Student: The target is a sulfurtransferase from Oceanospirillaceae. Its site is a mostly helical surface with an adjoining loop, and the binder is an antibody Fv.

The target sequence is: MAKHDKTMTKAITLEVDNDGFLLNHFNWNEDIAQQLAENEGIDLTQNHWQLIHLIRQFYQEFDISPAMRPLTKYIKLHLGPEQASSIYLMQLFPQSPAKYLAKIAGLPRPENCL

The starting design is: VH: QVQLQESGPGLVKPSETLSLTCTVSGFSLGFSTLHWVRQAPGKGLEWLGVIRAGGSTYYNTPFTSRLTISVDTSKNQFSLKLSSVTAADTAVYYCARGEPGYFRHWGQGTLVTVSS VL: EIVLTQSPDFQSVTPKEKVTITCRASQSVESDLHWYQQKPDQSPKLLIKHASTLLSGIPSRFSGSGSGTDFTLTINSLEAEDAATYYCQQTTDYPLTFGQGTKLEIK

The two are predicted to dock like this:
């Protein structure tokens, strides 16, 4: 059994796996999202929040965290093609947008993400 | 509880602008796509267009020059304007919330007749 | 634009029989194909999303199958209340499109 990592940057105690993913995604809230983002060095803006809520809507619909292709298709239909571009997404979630968006949204690791 | 309700005049004269409002409740306009669909009497469903959460729109090809969809988040309303109408625009008009593109919840529909 | 063609346009059916309605897309829509039921003077009602996922509250006699371009709605034992017009819809890209409809009547 992997030990829970707890962070003390605010009054919120996080139970995460070794890669920083929330163990119980049903306990997620925006304060927890803020803490998860701070642990990854990401300052959340309204553009980040828009995507965080959108990927949680995706998860509610499909019961899985999206990989990049399903993610960008969903964003394109919901927000438009500019917000679905890899350049836009990489500016908000550097290196691996599908992975870090799912992590900060308190969702399981996407398929085929390291 | 998600609810959508169309309102507007049931009769519009040819060449004038058809104007409808959809009043919504039970969901956030800031995270939804909002659609208009119509159905001419005895005919099939025709998708007209969408306004997305960020305010961008997409209009079906036959309507790109005549259709405007807009949102007023302070009133929980979005609206349709269709200019230069003819008898071919006579239909039941539905508003719907997209998830993002299929529709679990529809308004009840409102018949608009284009006639002199 | 993705055109959806349903078959048949019209079918008269005896209760308790199996009914099959098809929807063919002009290009792949993957699994982004949905089925609606519409009764006279009512709004459409979503039956099946994403080709095969039955919505809560829809009777289990309804099912959907297919992916890509060829899709099927099946009613496994028709009941009188199933007399309606059925539409498929794709949501893989804008513009969203519907099939032309299939009207089912009871003999």
């Amino acid at each position: 059994m992997a030990k829970h990592d707890k962070t003390m940057t605010k009054a919120i105690t996080l139970e995460v796996d070794n890669d920083g993913f929330l163990l119980n995604h049903f306990n997620w809230n925006e304060d927890i999202a803020q803490q998860l983002a701070e642990n990854e060095g990401i300052d959340l803006t309204q553009n980040h929040w828009q995507l965080i809520h959108l990927i949680r809507q995706f998860y509610q619909e499909f019961d899985i965290s999206p990989a990049m292709r399903p993610l960008t298709k969903y964003i394109k239909l919901h927000l438009g093609p500019e917000q679905a571009s890899s350049i836009y997404l990489m500016q908000l979630f550097p290196q691996s947008p599908a992975k870090y968006l799912a992590k900060i949204a308190g969702l399981p690791r996407p398929e085929n993400c390291l | 509880q998600v609810q959508l309700q169309e309102s507007g005049p049931g009769l519009v004269k040819p060449s004038e602008t058809l104007s409808l409002t959809c009043t919504v409740s039970g969901f956030s306009l800031g995270f939804s796509t909002l659609h208009w669909v119509r159905q001419a009497p005895g005919k099939g469903l025709e998708w007209l267009g969408v306004i997305r959460a960020g305010g961008s729109t997409y209009y079906n090809t036959p309507f790109t020059s005549r259709l405007t969809i807009s949102v007023d988040t302070s009133k929980n309303q979005f609206s349709l304007k269709l200019s230069s109408v003819t008898a071919a625009d006579t239909a039941v008009y539905y508003c719907a919330r997209g998830e993002p593109g299929y529709f679990r919840h529809w308004g009840q529909g409102t018949l608009v007749t284009v006639s002199s | 634009e993705i055109v959806l063609t349903q078959s048949p346009d019209f079918q008269s059916v005896t209760p308790k029989e199996k009914v099959t309605i098809t929807c063919r897309a002009s290009q792949s829509v993957e699994s982004d194909l949905h089925w609606y039921q519409q009764k006279p003077d009512q709004s459409p009602k979503l039956l099946i999303k994403h080709a095969s996922t039955l919505l809560s509250g829809i009777p289990s006699r309804f099912s959907g199958s297919g992916s890509g371009t060829d899709f099927t709605l099946t009613i496994n034992s028709l009941e009188a209340e199933d007399a309606a017009t059925y539409y498929c819809q794709q949501t893989t890209d804008y513009p969203l499109t519907f099939g032309q409809g299939t009207k089912l009547e009871i003999k």

Tutor: The structures and binding outcomes are all computed, and none has been checked by experiment. H: and L: mark the antibody's heavy and light chains, while target residues have no prefix. Numbering runs sequentially along each chain.

Student: The first mutant combines H:T33N and H:E99H. H:Thr33 in CDR-H1 rests against His78, and H:Glu99 in CDR-H3 lies near the like-charged Glu61. What happens?

Tutor: Computed binding goes down sharply, and the antibody has no reliable placement. Any relief of charge repulsion seems outweighed, though either change could be responsible. The start remains the best design so far.

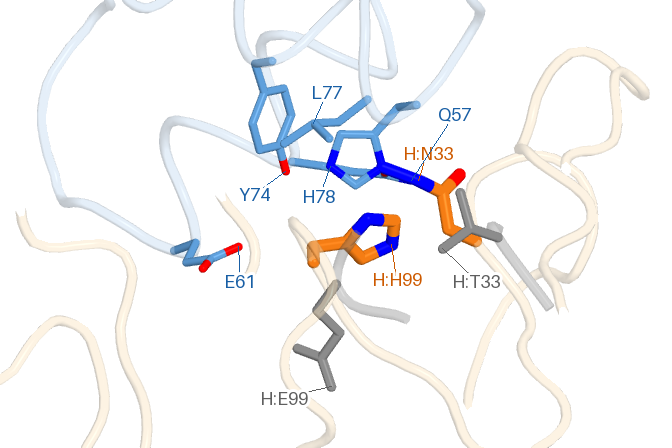
H:E99H and H:T33N near Glu61 and His78, with old side chains gray, new ones orange and target residues blue. In every panel, a dashed line is a polar contact in that particular model; the discussion ignores those that don't recur across predictions.

Student: What about H:F31Y with H:G101P? H:Phe31 in CDR-H1 contacts His53, and its backbone hydrogen-bonds to His78. H:Gly101 in CDR-H3 has no consistent partner.

Tutor: The pair is expected to help and becomes the best design so far. H:Tyr31 meets Gln50 and His53, without the backbone bond, while H:Pro101 lies against Tyr74 and His78. H:Pro100 trades those two residues for Glu61, and H:Glu99 leaves Glu61's charge for Gln57. Proline may stiffen the loop in a useful shape, but its share cannot be separated from tyrosine's.

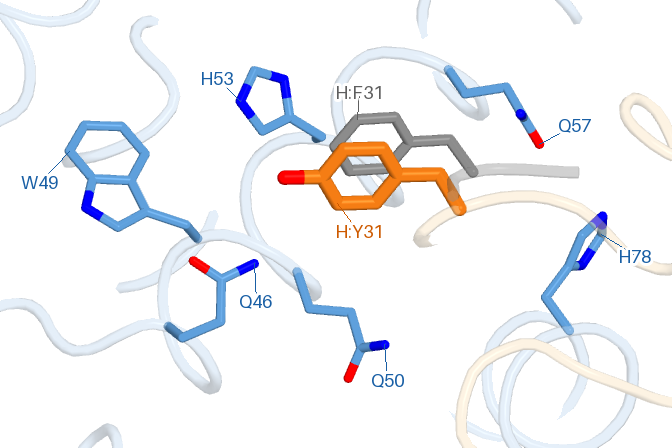
H:F31Y beside Gln50, His53 and His78.

Student: From that design, suppose we make H:Y31F and H:S56D. The tyrosine touches Gln50 and His53, and H:Ser56 in CDR-H2 hydrogen-bonds to Leu79's backbone.

Tutor: This is strongly disfavored by the calculation, with no dependable pose. Phenylalanine is accommodated in the start, so suspicion leans toward aspartate, whose charged side chain cannot donate a hydrogen bond as serine can.

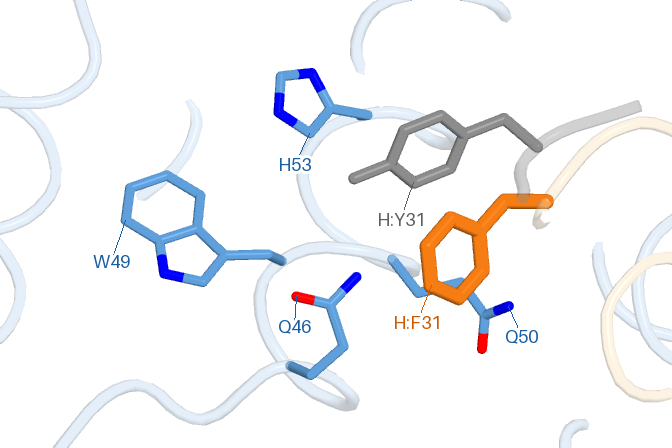
H:Y31F overlaid on the earlier design's pose, near Gln50 and His53.

Student: And H:Y31W with L:Y94I? H:Tyr31 again starts against Gln50 and His53, while L:Tyr94 in CDR-L3 contacts Leu77 and hydrogen-bonds to its backbone.

Tutor: Together they are expected to reduce affinity greatly. The new contacts are uncertain. Tryptophan may be too bulky beside the helix, and isoleucine has neither tyrosine's ring nor its hydroxyl.

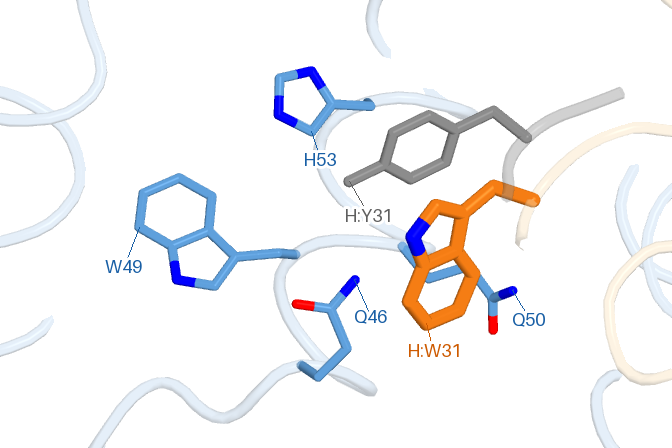
H:Y31W laid onto the earlier design's pose, with Trp49, Gln50 and His53.

Student: How does H:S56D fare with H:P101N? The serine bonds to Leu79's backbone, and the proline sits against Tyr74 and His78.

Tutor: Computed binding drops steeply, and no clear complex emerges. Aspartate is again a suspect, but replacing proline could also loosen CDR-H3.

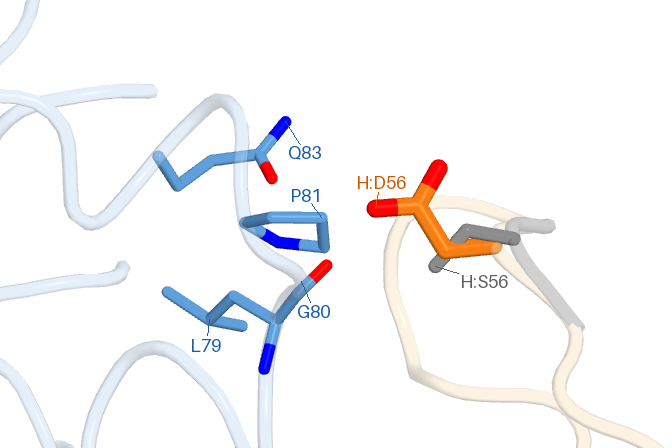
H:S56D superimposed on the earlier design's pose, near Leu79, Gly80 and Pro81.

Student: Take H:S56F and H:E99Q. Besides serine's bond to Leu79, this involves H:Glu99, which touches and hydrogen-bonds to Gln57.

Tutor: That mutant is expected to hurt badly, and its placement is unresolved. Phenylalanine puts a large nonpolar ring where a small hydroxyl meets backbone. Glutamine can still hydrogen-bond, though the lost charge might matter.

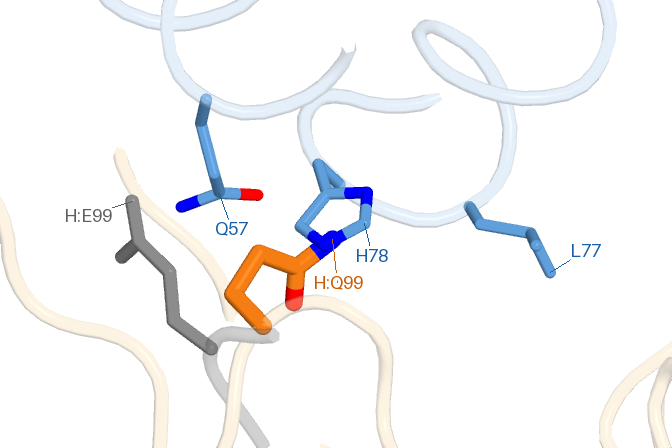
H:E99Q on the earlier design's pose, with Gln57, Leu77 and His78.

Student: What of H:E99V and L:Y94S, where the old residues touch and hydrogen-bond to Gln57 and Leu77, respectively?

Tutor: The calculation disfavors them heavily and offers no trustworthy contacts. Valine's side chain cannot hydrogen-bond, and serine is probably too short to put its hydroxyl where tyrosine does.

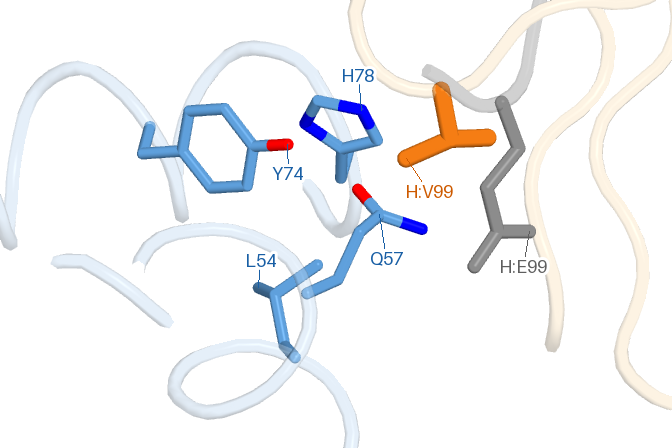
H:E99V overlaid on the earlier design's pose, near Gln57, Tyr74 and His78.

Student: Consider H:T33V with L:H50K. The threonine contacts His78. L:His50 in CDR-L2 hydrogen-bonds to Glu61 and leans on Phe62.

Tutor: A large loss of affinity is expected, with no settled pose. Lysine might seem suited to Glu61, but it lacks a flat ring to set against Phe62. Valine keeps threonine's shape while removing a possibly useful hydroxyl.

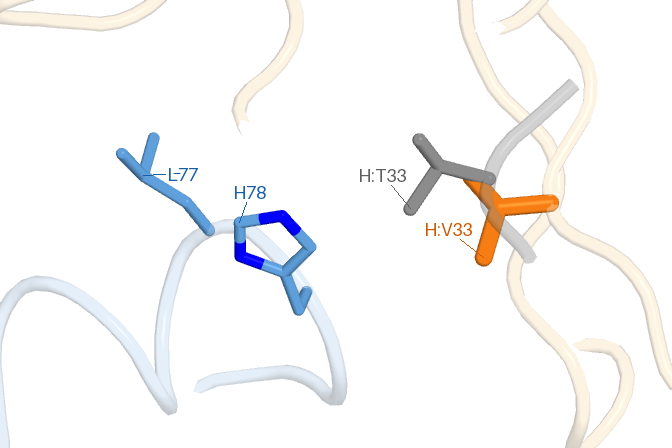
H:T33V placed on the earlier design's pose, beside Leu77 and His78.

Student: What happens with H:E99G and H:Y102F? In CDR-H3, H:Glu99 touches and hydrogen-bonds to Gln57, and H:Tyr102 does the same with Glu61.

Tutor: Computed binding goes far down, leaving the geometry uncertain. Both changes delete hydrogen-bonding groups, and glycine may also make the loop too flexible.

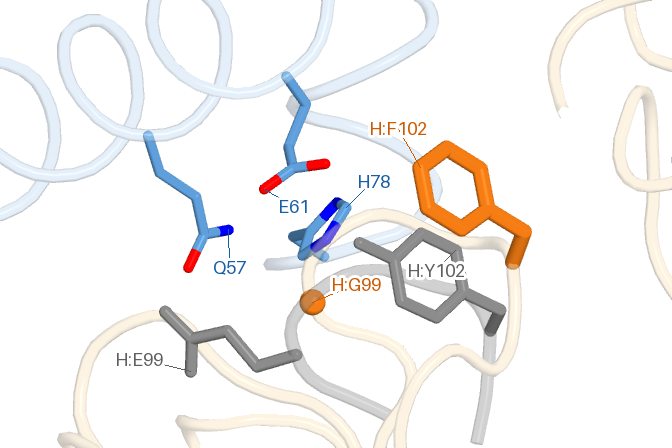
H:E99G and H:Y102F with Gln57, Glu61 and His78.

Student: Next are H:G30S and H:Y31L in CDR-H1. The glycine only grazes Gln50, while the tyrosine lies against Gln50 and His53.

Tutor: This mutant is favored by the calculation and is now the best design so far. H:Ser30 still just brushes Gln50, while H:Leu31 keeps His53 and exchanges Gln50 for Leu54. Contact between the leucines may help, or serine may steady the loop.

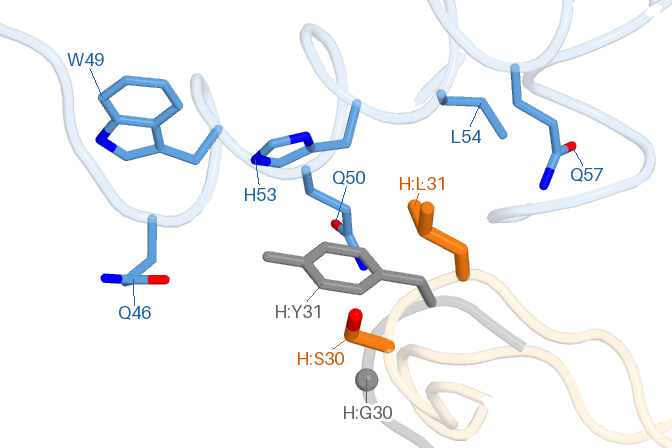
H:Y31L and H:G30S near Gln50, His53 and Leu54.

Student: Building on that, what about L:E30D and L:Y94E? L:Glu30 in CDR-L1 forms salt bridges with Arg69 and Lys73, and L:Tyr94 contacts Leu77 and bonds to its backbone.

Tutor: They are expected to hurt severely, and no convincing pose remains. Aspartate shortens the acid's reach, while glutamate at H:Arg52's end of the site, replacing L:Tyr94, would put a charge beside nonpolar Leu77, probably a poor match.

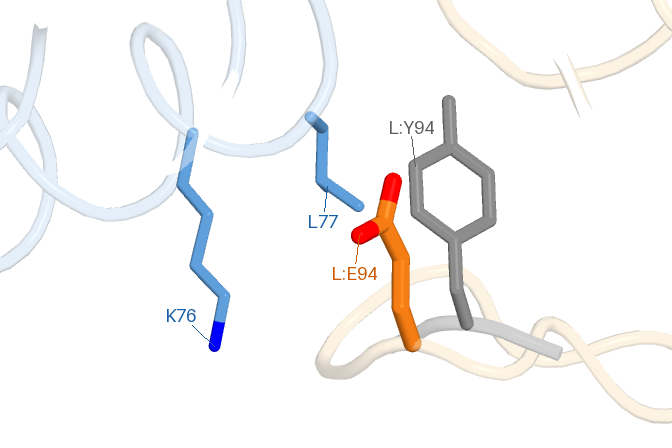
L:Y94E beside Lys76 and Leu77.

Student: And H:P101M with L:D32E? Here the proline lightly touches Tyr74, Leu77 and His78, and L:Asp32 in CDR-L1 makes a salt bridge with Lys73.

Tutor: Computed binding falls a long way, with no reliable contacts to inspect. Proline may matter more for loop shape than for contact, and a longer acid could misalign the salt bridge.

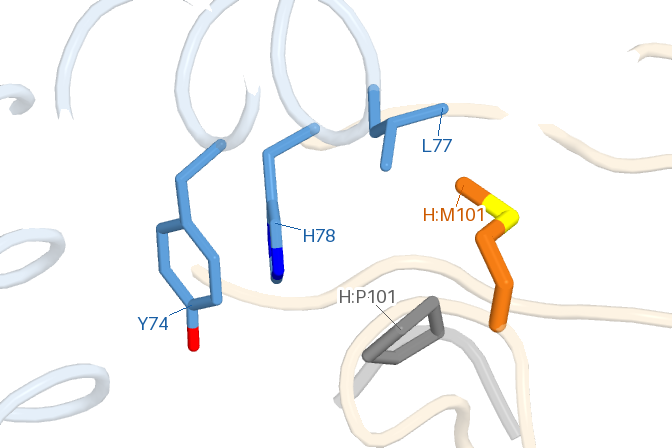
H:P101M with Tyr74, Leu77 and His78.

Student: How about H:R52Y and L:Y94Q? H:Arg52 in CDR-H2 hydrogen-bonds to the backbone of Lys76 and Leu77 and lies along His78, Leu79 and Gly80. L:Tyr94 also touches and bonds to Leu77.

Tutor: These are expected to reduce affinity substantially, and the complex is poorly defined. Arginine can donate several hydrogen bonds to carbonyls exposed at a helix end, which tyrosine is unlikely to reproduce. Glutamine also gives up the ring against Leu77.

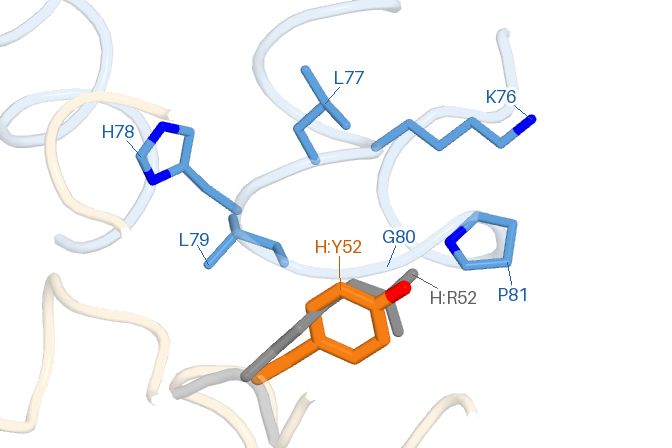
H:R52Y near the target stretch from Lys76 to Pro81.

Student: Suppose H:Y102A is paired with L:E30D. The tyrosine touches and bonds to Glu61, and the glutamate bridges to Arg69 and Lys73.

Tutor: The calculation strongly disfavors it. H:Ala102 makes no lasting target contact, and L:Asp30 keeps Lys73 but loses Arg69. Both side chains appear too short for their former roles.

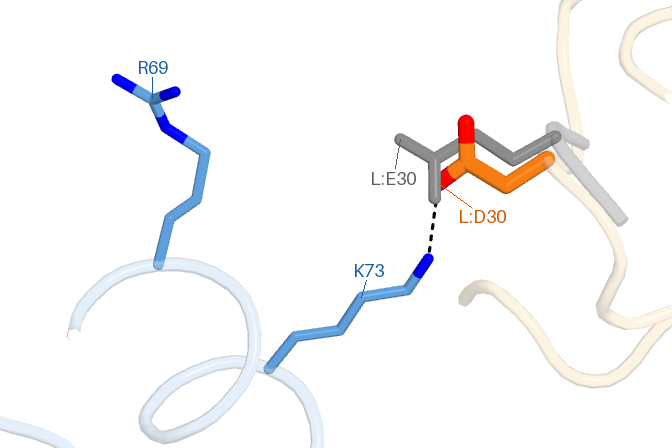
L:E30D with Arg69 and Lys73.

Student: What if L:E30D, at that same Arg69 and Lys73 contact, comes with H:P100I? This CDR-H3 proline rests on Glu61 and Tyr74.

Tutor: Computed binding goes down, though less steeply. H:Ile100 adds Phe62, the H:Glu99 backbone bonds to His78, and L:Asp93 gains a salt bridge with Lys76. However, L:Asp30 again misses Arg69, and H:Leu31 loses Leu54. The contacts alone do not explain the net loss. The milder drop hints that removing H:Tyr102 is costly in the previous mutant, without isolating it.

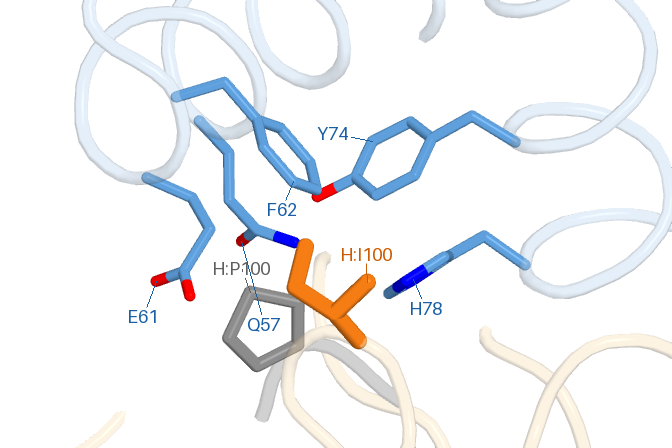
H:P100I near Glu61, Phe62 and Tyr74.

Student: What do H:L31Y and L:L96F do? H:Leu31 contacts His53 and Leu54, while L:Leu96 in CDR-L3 has no regular target partner.

Tutor: They are expected to enhance affinity, and both are kept in the best design so far. H:Tyr31 returns to Gln50 and His53, L:Phe96 skims Leu77, and H:Glu99 gains contact with His78. The new phenylalanine may support the neighboring loops. Because the changes come paired, this does not settle whether tyrosine or leucine is preferable in CDR-H1.

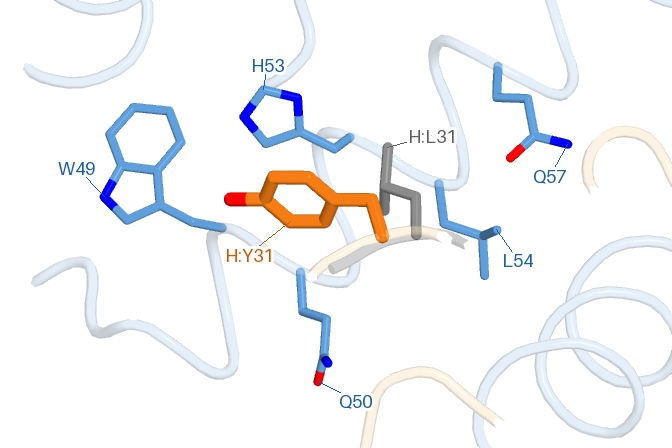
H:L31Y beside Gln50, His53 and Leu54.

Student: And H:R52K with H:A53V? The arginine bonds to the Lys76 and Leu77 backbone and runs along His78 to Gly80. Its neighbor H:Ala53 only brushes Gln50, His78 and Leu79.

Tutor: This is expected to hurt greatly, with no credible pose, so neither change is kept. Lysine preserves the charge but not arginine's flat array of hydrogen-bond donors, and valine may crowd a tight space.

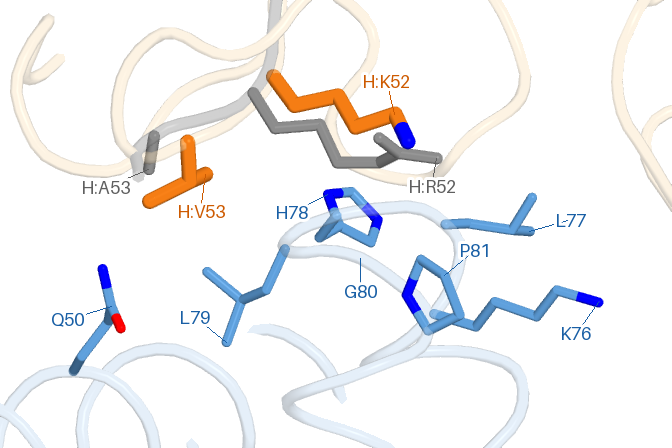
H:R52K and H:A53V with Gln50 and the stretch from Lys76 to Pro81.

Student: Which design is best overall?

Tutor: The one carrying H:G30S, H:F31Y, H:G101P and L:L96F. Its computed binding is far above the start's, and its interface is predicted with confidence.

Its sequence is: VH: QVQLQESGPGLVKPSETLSLTCTVSGFSLSYSTLHWVRQAPGKGLEWLGVIRAGGSTYYNTPFTSRLTISVDTSKNQFSLKLSSVTAADTAVYYCARGEPPYFRHWGQGTLVTVSS VL: EIVLTQSPDFQSVTPKEKVTITCRASQSVESDLHWYQQKPDQSPKLLIKHASTLLSGIPSRFSGSGSGTDFTLTINSLEAEDAATYYCQQTTDYPFTFGQGTKLEIK

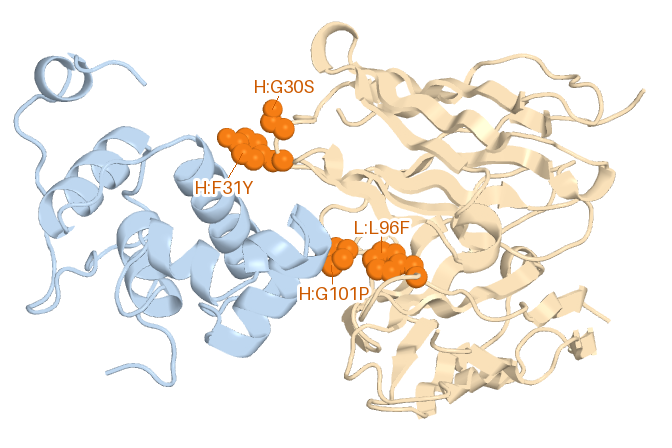
The whole final complex, with the target pale blue, the binder pale orange and side chains that differ from the start as orange spheres.

Student: So what does this target want from a binder?

Tutor: The predictions favor hydrogen-bond donors facing the backbone from Lys76 to Leu79, supplied by H:Arg52, H:Ser56 and L:Tyr94. They also favor complementary partners for the charged residues. Glu61 takes hydrogen bonds from H:Tyr102 and L:His50 and a salt bridge from the framework residue L:Lys49. Lys73 pairs with L:Glu30 and L:Asp32 and hydrogen-bonds to L:Thr92.

For packing, the favored designs have tyrosine or leucine at heavy position 31 against His53. The best also sets H:Thr33 against His78, H:Glu99 against Gln57 and His78, H:Pro100 against Glu61, and H:Pro101 against Tyr74 and Leu77, with H:Ser30 and L:Phe96 making only light contact.

The calculation disfavors mutants that replace L:Tyr94, H:Tyr102, H:Arg52 or H:Glu99, put charge or bulk at H:Ser56, or remove a CDR-H3 proline. Even swaps that preserve charge appear in disfavored pairs, suggesting that reach and shape matter too. Since every mutant carries two changes, these preferences for single positions remain inferences.